# Shaping a nanobody against a plant PH domain-containing protein

The target is a PH domain-containing protein from Poales. The surface our nanobody covers consists mostly of loops and neighbouring strands, where hydrophobic side chains lie among charged groups and exposed backbone.

Target sequence: MDGYHHHHHHHGGSGGGGYVTPGYAPPGARYDGGLPPQPTVRIFCKANENYSLAVRDGHVVLATANPNDDYQHWIKDMRHSTSVKDEEGYPAFALINKVTGQALKHSLGQSHPVRAVPYNPQVLDESVLWTESRDVGHGFRCIRMVNNIYLNFDAFHGDKDHGGVHDGTSLVLWKWCEGDNQRWKIERTTWWRFYSDLSPSMACYYMYAAAAALPE

Starting nanobody: QVQLQESGGGLVQAGESLRLSCAASGGTSSINAMGWFRQAPGKEREFVASIWVLIGSTYAMDFVKGRFTISRDNSKNTLYLQMNSLKPEDTAVYYCAAMLISGDIRKPENYDYWGQGTQVTVSS

Backbone model:
Amino acid sequence: MDGYHHHHHHHGGSGGGGYVTPGYAPPGARYDGGLPPQPTVRIFCKANENYSLAVRDGHVVLATANPNDDYQHWIKDMRHSTSVKDEEGYPAFALINKVTGQALKHSLGQSHPVRAVPYNPQVLDESVLWTESRDVGHGFRCIRMVNNIYLNFDAFHGDKDHGGVHDGTSLVLWKWCEGDNQRWKIERTTWWRFYSDLSPSMACYYMYAAAAALPE
Amino acid sequence: QVQLQESGGGLVQAGESLRLSCAASGGTSSINAMGWFRQAPGKEREFVASIWVLIGSTYAMDFVKGRFTISRDNSKNTLYLQMNSLKPEDTAVYYCAAMLISGDIRKPENYDYWGQGTQVTVSS
């Protein structure tokens, strides 16, 4: 893949905030020494898509979906995806909370909560790396430990027999049981609202910056 | 220990620009985030913008988007705030801050080290 190697005089700027102007706008000015802004993702469970994965009071929970709550926004960090794959060959990624900068870390095992911990992307730490399975129905997938794909994201007691997902439902790891509470969708934040509010030069820069952030 | 030194403040007219700098020294390899806060007379300290140093992701409040740009020179451990289209309501003391332990990037109580501040005054 040939990255950008010519003519970069674009303005950089700061990434999005959590305030009153949803859909605005990555920064416009060129950055010395900083990485370009990246779009975020939000993470939903099939058991109840009215809730989205968040950090709350230091815990990883499902919270009432709110696209303006930046605690529900994650950076899908693919910088290790070419060098680290699971046993089925799927590329690894980290999930980093936009507000706290913390990565989702493998739990202590089945039934134990997934934790949010400090993240250093310059050090390869497989305990913060995950993969997505193949489609397990209607665009949903399992999110699994990179080094043990038999433990995957589970909305704790979120299955039909335990009353489903609610505000505050914990994220744990569990063996695959085919439950809707184990089927997940990672949705990219809609960039088109941001682009419609930018000047043409800033929109071009943002599209370039998004493309340049892909791992090699 | 981390030491932070701001510079670049001053008196300007509305519509003009300023560039603030914050040089970090000491144990800078332990810094997870660096950012800018401001405090106007009679108001509480207000989050402006910060960078997650290792990730490179930035976070800025909507009231400064399109006008202020945060950046960092990793080789010099220097944080910048380019402030364009300044308004009288931007008048404040601007503080550089560094966070060692991850937490909500917007909250001043999560920042462990603070500079002395630099005054920015925007006349109408």
């Amino acid at each position: 893949m040939d990255g950008y190697h010519h003519h970069h005089h674009h303005h950089g700027g700061s990434g999005g905030g959590g305030y009153v102007t949803p859909g605005y706008a990555p920064p416009g000015a060129r950055y010395d020494g900083g990485l370009p802004p990246q779009p975020t993702v939000r993470i939903f469970c099939k058991a109840n898509e009215n809730y989205s994965l968040a950090v709350r009071d230091g815990h990883v929970v499902l919270a009432t979906a709110n696209p303006n709550d930046d605690y529900q926004h994650w950076i899908k960090d693919m910088r290790h995806s070419t060098s680290v794959k699971d046993e089925e060959g799927y590329p690894a990624f980290a999930l980093i909370n936009k507000v706290t900068g913390q990565a989702l870390k493998h739990s202590l095992g089945q039934s134990h909560p997934v934790r949010a911990v400090p993240y250093n992307p310059q050090v390869l730490d497989e305990s913060v790396l995950w993969t997505e399975s193949r489609d397990v129905g209607h665009g949903f997938r399992c999110i699994r430990m990179v080094n043990n794909i038999y433990l995957n994201f589970d909305a704790f007691h979120g299955d039909k027999d335990h009353g489903g997902v609610h505000d505050g439902t914990s994220l744990v790891l569990w063996k695959w049981c085919e439950g809707d509470n184990q089927r997940w969708k990672i949705e990219r934040t809609t960039w088109w609202r941001f682009y419609s509010d930018l000047s043409p030069s800033m929109a071009c820069y943002y599209m370039y910056a998004a493309a340049a952030a892909l791992p090699e | 220990q981390v030491q932070l030194q701001e510079s670049g403040g001053g008196l300007v007219q509305a519509g003009e620009s300023l560039r603030l700098s914050c040089a970090a020294s000491g144990g800078t390899s332990s810094i997870n985030a660096m950012g800018w806060f401001r405090q106007a007379p009679g108001k509480e300290r207000e989050f402006v913008a910060s960078i997650w140093v290792l990730i490179g992701s930035t976070y800025a409040m909507d009231f400064v988007k399109g006008r202020f740009t945060i950046s960092r020179d990793n080789s010099k451990n220097t944080l910048y705030l380019q402030m364009n289209s300044l308004k009288p309501e931007d008048t404040a003391v601007y503080y550089c801050a560094a966070m060692l332990i991850s937490g909500d990037i917007r909250k001043p109580e999560n920042y462990d080290y603070w500079g002395q501040g630099t005054q920015v005054t925007v006349s109408s």

Residues are numbered sequentially along each chain, not by an antibody scheme. Every structure and binding outcome here is a computed prediction, with no measurement behind it. Each mutant is built on the running best, initially the starting nanobody, and compared with it.

## CDR3 and CDR2 around target residues 96–101

D104G on the binder: predicted binding is far down against the running best. In CDR3, D104 hydrogen-bonds to target Y71 and rests against target V99. Glycine has no side chain to do either and loosens the loop, which may be why the mutant cannot be placed reliably on the target.

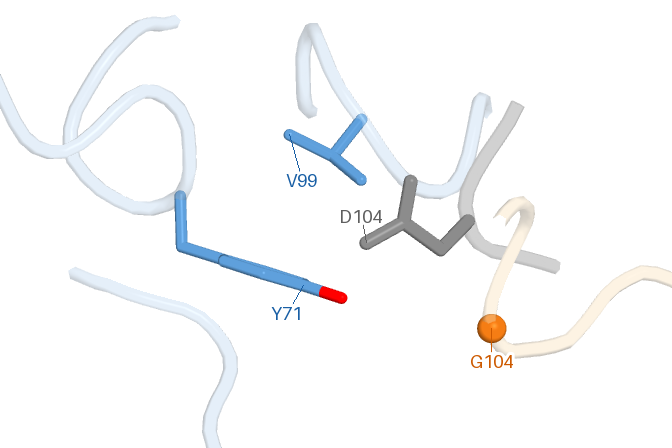
D104G near target Y71 and V99, with the old side chain in gray, the new one in orange and target residues in blue. Only one of the repeated predictions is pictured each time, with dashes for its possible hydrogen bonds; the description keeps to bonds found in a majority of the models.

Carrying W52M, the binder is predicted to be severely impaired. This CDR2 tryptophan hydrogen-bonds to the backbone of target K98 and lies across target V99, T100 and G101. With methionine, no dependable pose emerges, probably because a flexible chain supplies neither the flat ring nor its NH donor.

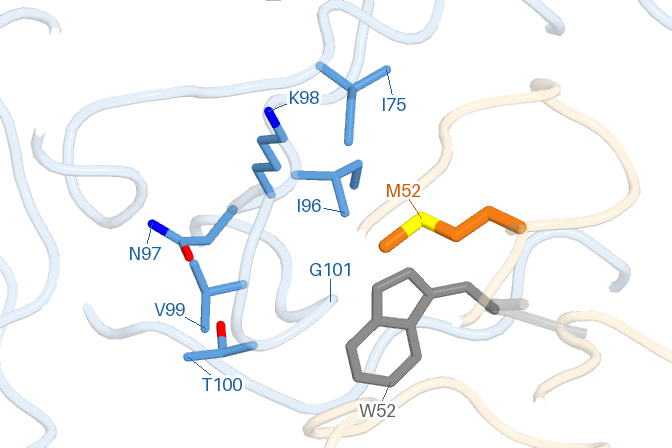
W52M beside target I75, I96 and the stretch from N97 to G101.

The I55S mutant is one to drop, with far weaker modelled binding. I55, also in CDR2, sits against a hydrophobic patch of target I75, I96 and Y119. Serine is likely too small and polar to cover it, and the binder's placement becomes uncertain.

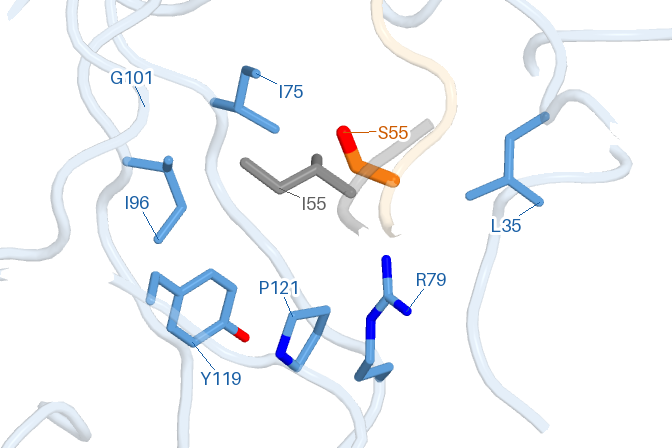
I55S laid onto the earlier pose, with target residues including I75, I96 and Y119.

## CDR1 and the CDR3 edge beside target T100

N32S on the binder: predicted binding goes up, making this the running best. Neither side chain at this CDR1 position keeps a steady hold on the target. The pose shifts, but direct contacts do not explain the gain.

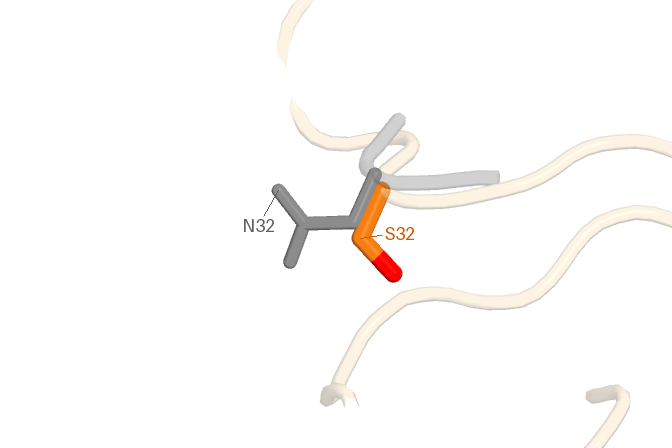
N32S, with no target residue near enough to draw.

With G103D, the binder is expected to bind far worse. G103 in CDR3 only grazes target V99 and T100, and the mutant has no trustworthy pose. Such light contact explains little; the loop, with its present neighbours, may accommodate aspartate poorly.

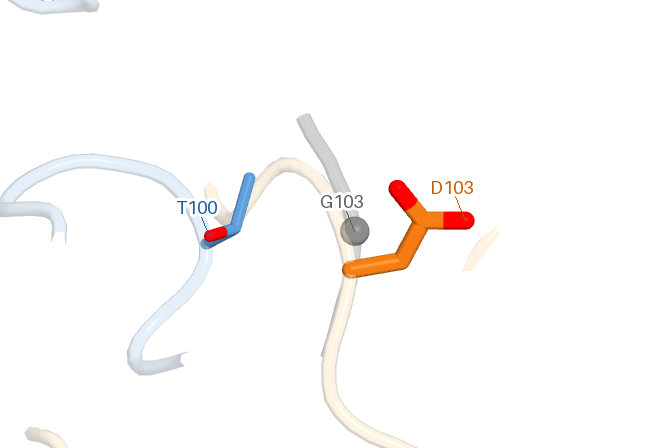
G103D next to target T100.

The G103S mutant is a keeper, predicted to bind better. Serine brushes target V99 and T100 as lightly as glycine does, but the pose shifts: binder S57 meets target Q38, and binder S102 gains a backbone hydrogen bond to target Q102. The benefit therefore seems indirect. G103S joins N32S in the running best.

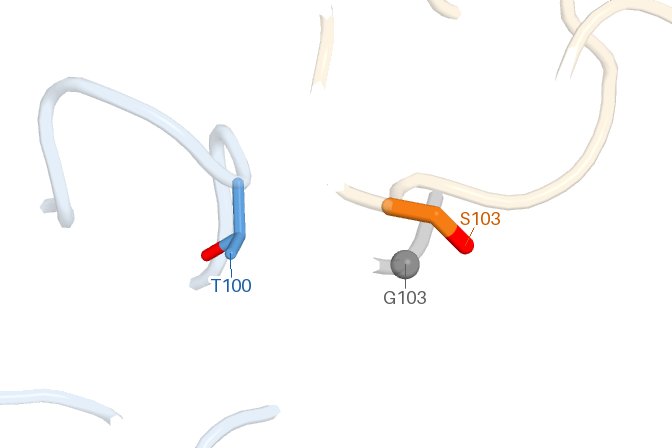
G103S next to target T100.

## The target's 118–122 loop and the patch around Y71 and K98

L54F, M99Q and I101E together: computed binding rises, and all three are carried forward. In CDR2, L54 touches target N120 and P121, whereas F54 lies against target Y119 and P121 and makes a backbone hydrogen bond to target R79. Aromatic rings generally pair well with proline and tyrosine. In CDR3, E101 reaches target P118, where isoleucine has no steady partner; binder position 99 has none before or after.

As the pose shifts, binder Y59 gains target V99, and binder S102 hydrogen-bonds to the backbone of target G101. Binder I55 trades target G101 and Y119 for I75, and binder D104 leaves target V99. No single change can take the credit.

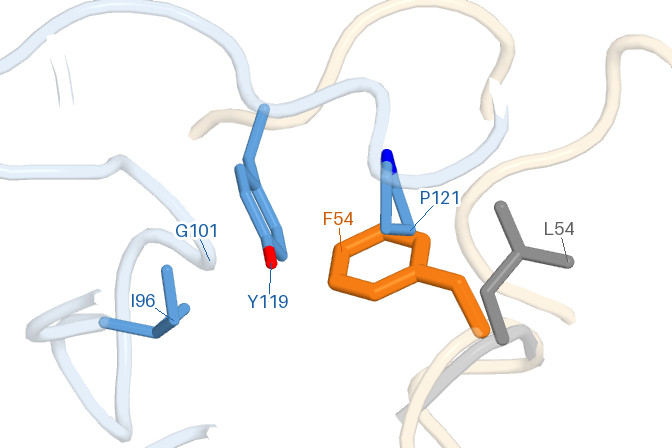
L54F, with the old binder laid onto the new pose, among target I96, G101, Y119 and P121.

Carrying Y59F, S102G and D104E, the binder is greatly impaired in predicted binding. F59 in CDR2 still touches target D70 and K98, but loses the hydrogen bond to D70 and contact with target V99. G102 keeps its backbone bond to target Q102 while giving up the bonds to the backbone of target G101 and Y119. E104 still bonds to target Y71, though binder R106 no longer does. The missing hydroxyls are a plausible cause, but their effects are not isolated.

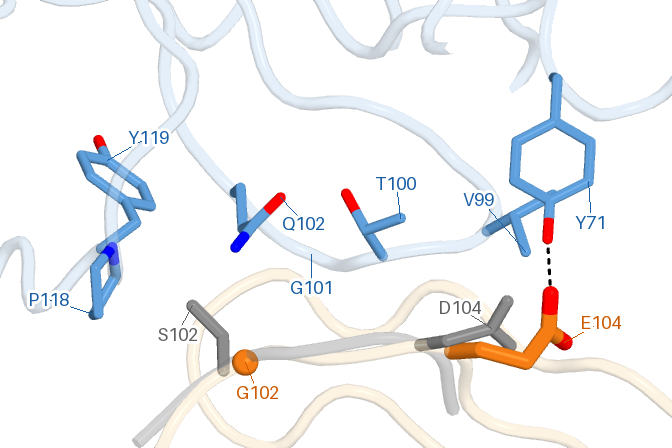
S102G and D104E, with target residues including Y71, G101, Q102 and Y119.

The S57D mutant is dropped, as it is expected to bind far worse. S57 in CDR2 only skims target Q38 and I75, while aspartate presses against I75 and forms a salt bridge with target K98. Binder I55 and T58 also gain contacts, but binder S102 loses its backbone bond to target Q102. That loss, or the cost of stripping water from a carboxylate beside isoleucine, may outweigh the new charge pair.

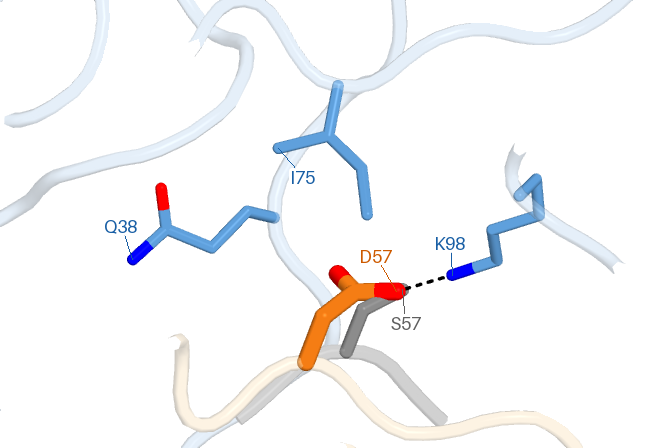
S57D among target Q38, I75 and K98.

E101W on the binder: modelled binding falls steeply. Both side chains lean on target P118, and binder F54 and I55 even gain contact with target N120 and I96, respectively. The contacts do not explain the fall, though a bulky ring may suit this spot less well than a hydrated glutamate.

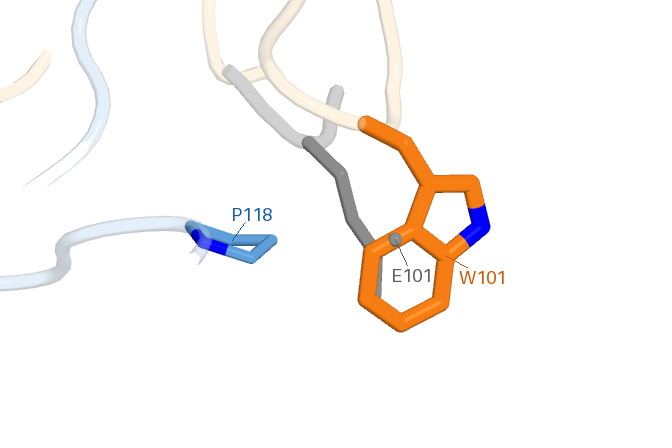
E101W against target P118.

With S102N, S103T and D104L, the binder is predicted to be much weaker, and its pose is unresolved. The original CDR3 trio hydrogen-bonds to target Y71, T100, G101, Q102 and Y119. Leucine cannot replace the carboxylate's bond to Y71, and asparagine may be too long for serine's place, but the blame cannot be divided.

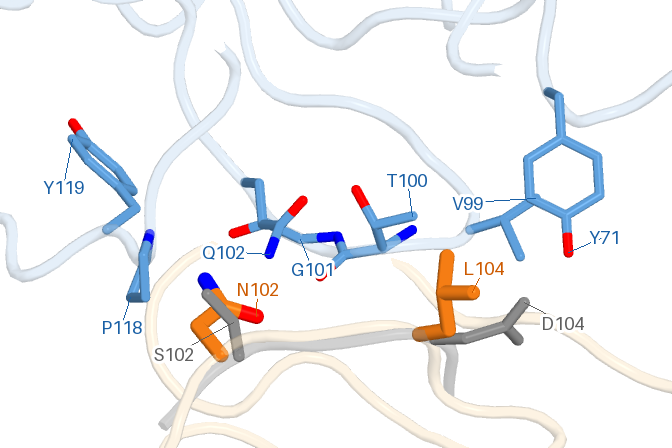
S102N and D104L laid onto the earlier pose, with target residues including Y71, G101, Q102 and Y119.

The mutant with F54Y, T58S and R106Y is set aside, with weaker computed binding. In a shifted pose, Y54 touches target P121 and hydrogen-bonds to target Q122, but lacks phenylalanine's links to target R79 and Y119. S58 loses threonine's faint contact with target P37 and K98. Y106 stays against target Y71 and V99 but bonds to target D70 instead of Y71, and binder Y59 leaves V99. The new hydrogen bonds apparently fail to repay what the set disturbs.

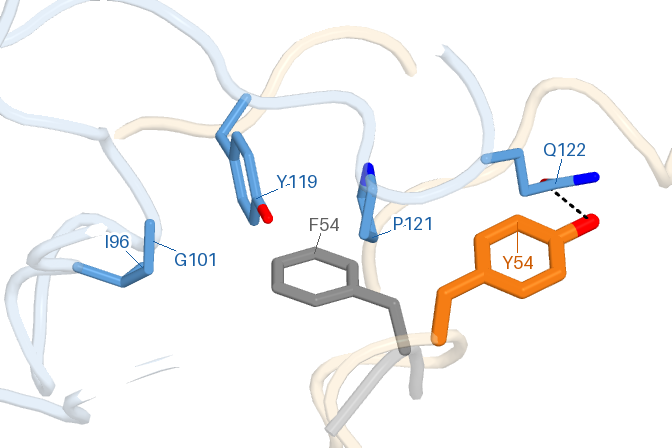
F54Y among target I96, G101, Y119, P121 and Q122.

S29R, I55M and D104R together: predicted binding is sharply down, with no reliable pose. Beforehand, S29 in CDR1 just reaches target Q122, I55 rests on target I75, and D104 bonds to target Y71. Reversing the charge at binder 104 or losing the branched shape at 55 would fit the earlier losses there, although S29R could also contribute.

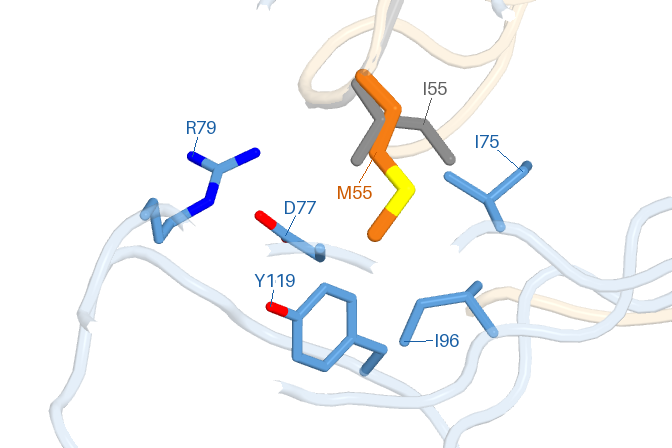
I55M laid onto the earlier pose, near target I75, D77, R79, I96 and Y119.

## The backbone pairing with target T100

Carrying S103Q, the binder is essentially unchanged in predicted binding, so the running best keeps serine. The pose shifts, yet the hydrogen bond to target T100 persists. It joins backbone to backbone, which may be why a longer side chain is tolerated.

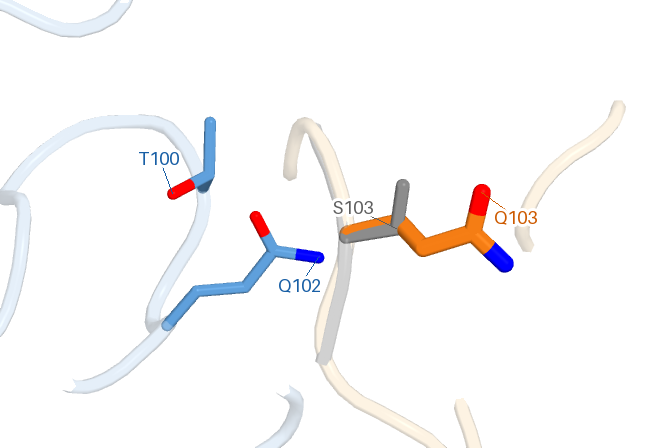
S103Q, with the old binder laid onto the new pose, beside target T100 and Q102.

The mutant with V53T, S103D and K107R is a keeper: it is expected to bind better and becomes the running best. Binder positions 53 and 107 have no lasting target contact before or after, and D103 retains the backbone bond to target T100. The pose shifts, bringing binder F54 against target N120, but the gain cannot be assigned to one change. Aspartate at 103, so damaging earlier, is now accepted, suggesting that its effect depends on the surrounding sequence.

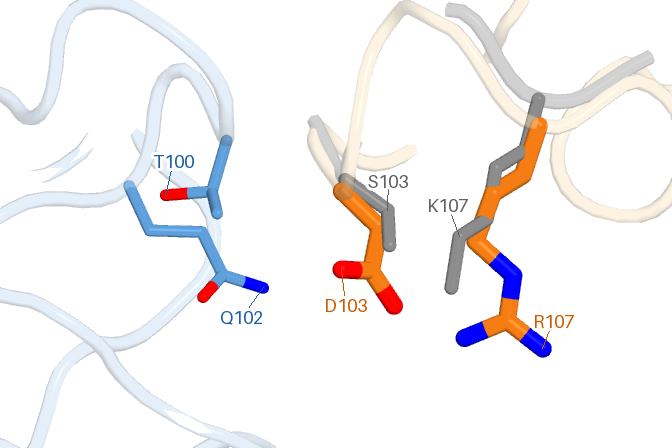
S103D and K107R, shown with target T100 and Q102.

D103G on the binder: predicted binding goes down, so aspartate stays. The backbone bond to target T100 survives, but in the shifted pose binder S102 loses its bond to target Q102, and binder F54 exchanges target N120 and Q122 for Y119. In this version of CDR3, glycine may leave the loop too flexible. The preference between these two residues has reversed with the background.

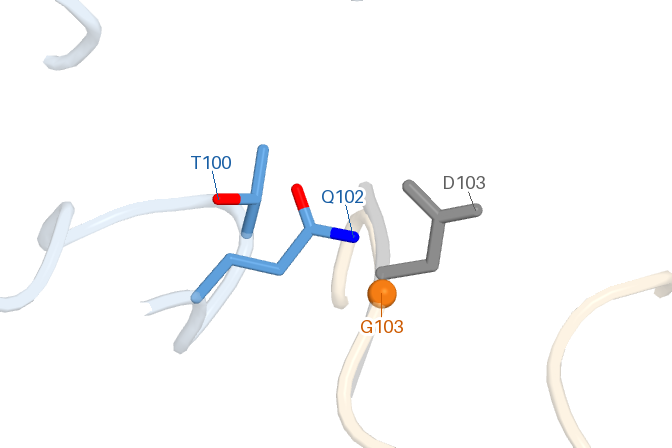
D103G beside target T100 and Q102.

## The interface as a whole

The overall best design carries N32S, V53T, L54F, M99Q, I101E, G103D and K107R. It has a confidently modelled interface and is predicted to bind far better than the start.

Final nanobody: QVQLQESGGGLVQAGESLRLSCAASGGTSSISAMGWFRQAPGKEREFVASIWTFIGSTYAMDFVKGRFTISRDNSKNTLYLQMNSLKPEDTAVYYCAAQLESDDIRRPENYDYWGQGTQVTVSS

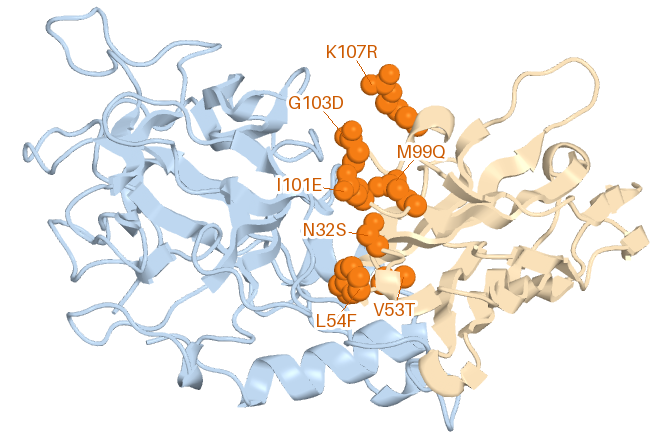
The final complex, with the target in pale blue, the binder in pale orange and side chains that differ from the start as orange spheres.

In CDR2, the predictions favor aromatic and hydrophobic side chains. Binder W52 covers target T100 and G101 while bonding to the K98 backbone, and binder I55 covers target I75, I96 and Y119. Phenylalanine at 54 beside target P121 and tyrosine at 59 bonded to target D70 also look suitable, on the evidence of combined changes.

In CDR3, they favor a polar network: glutamate at 101 beside target P118, a small hydroxyl at 102 for the target backbone, and D104 and R106 on target Y71. Binder residues 103 and 105 pair through their backbones with target T100 and V99, and the preferred side chain at 103 depends on context.

The predictions argue against removing the binder's ring at 52, shrinking 55 to serine, stripping the side chain from 104, or placing aspartate at 57 or tryptophan at 101. On this surface, they favor preserving the hydrophobic fit and hydrogen-bond network over simply adding contacts.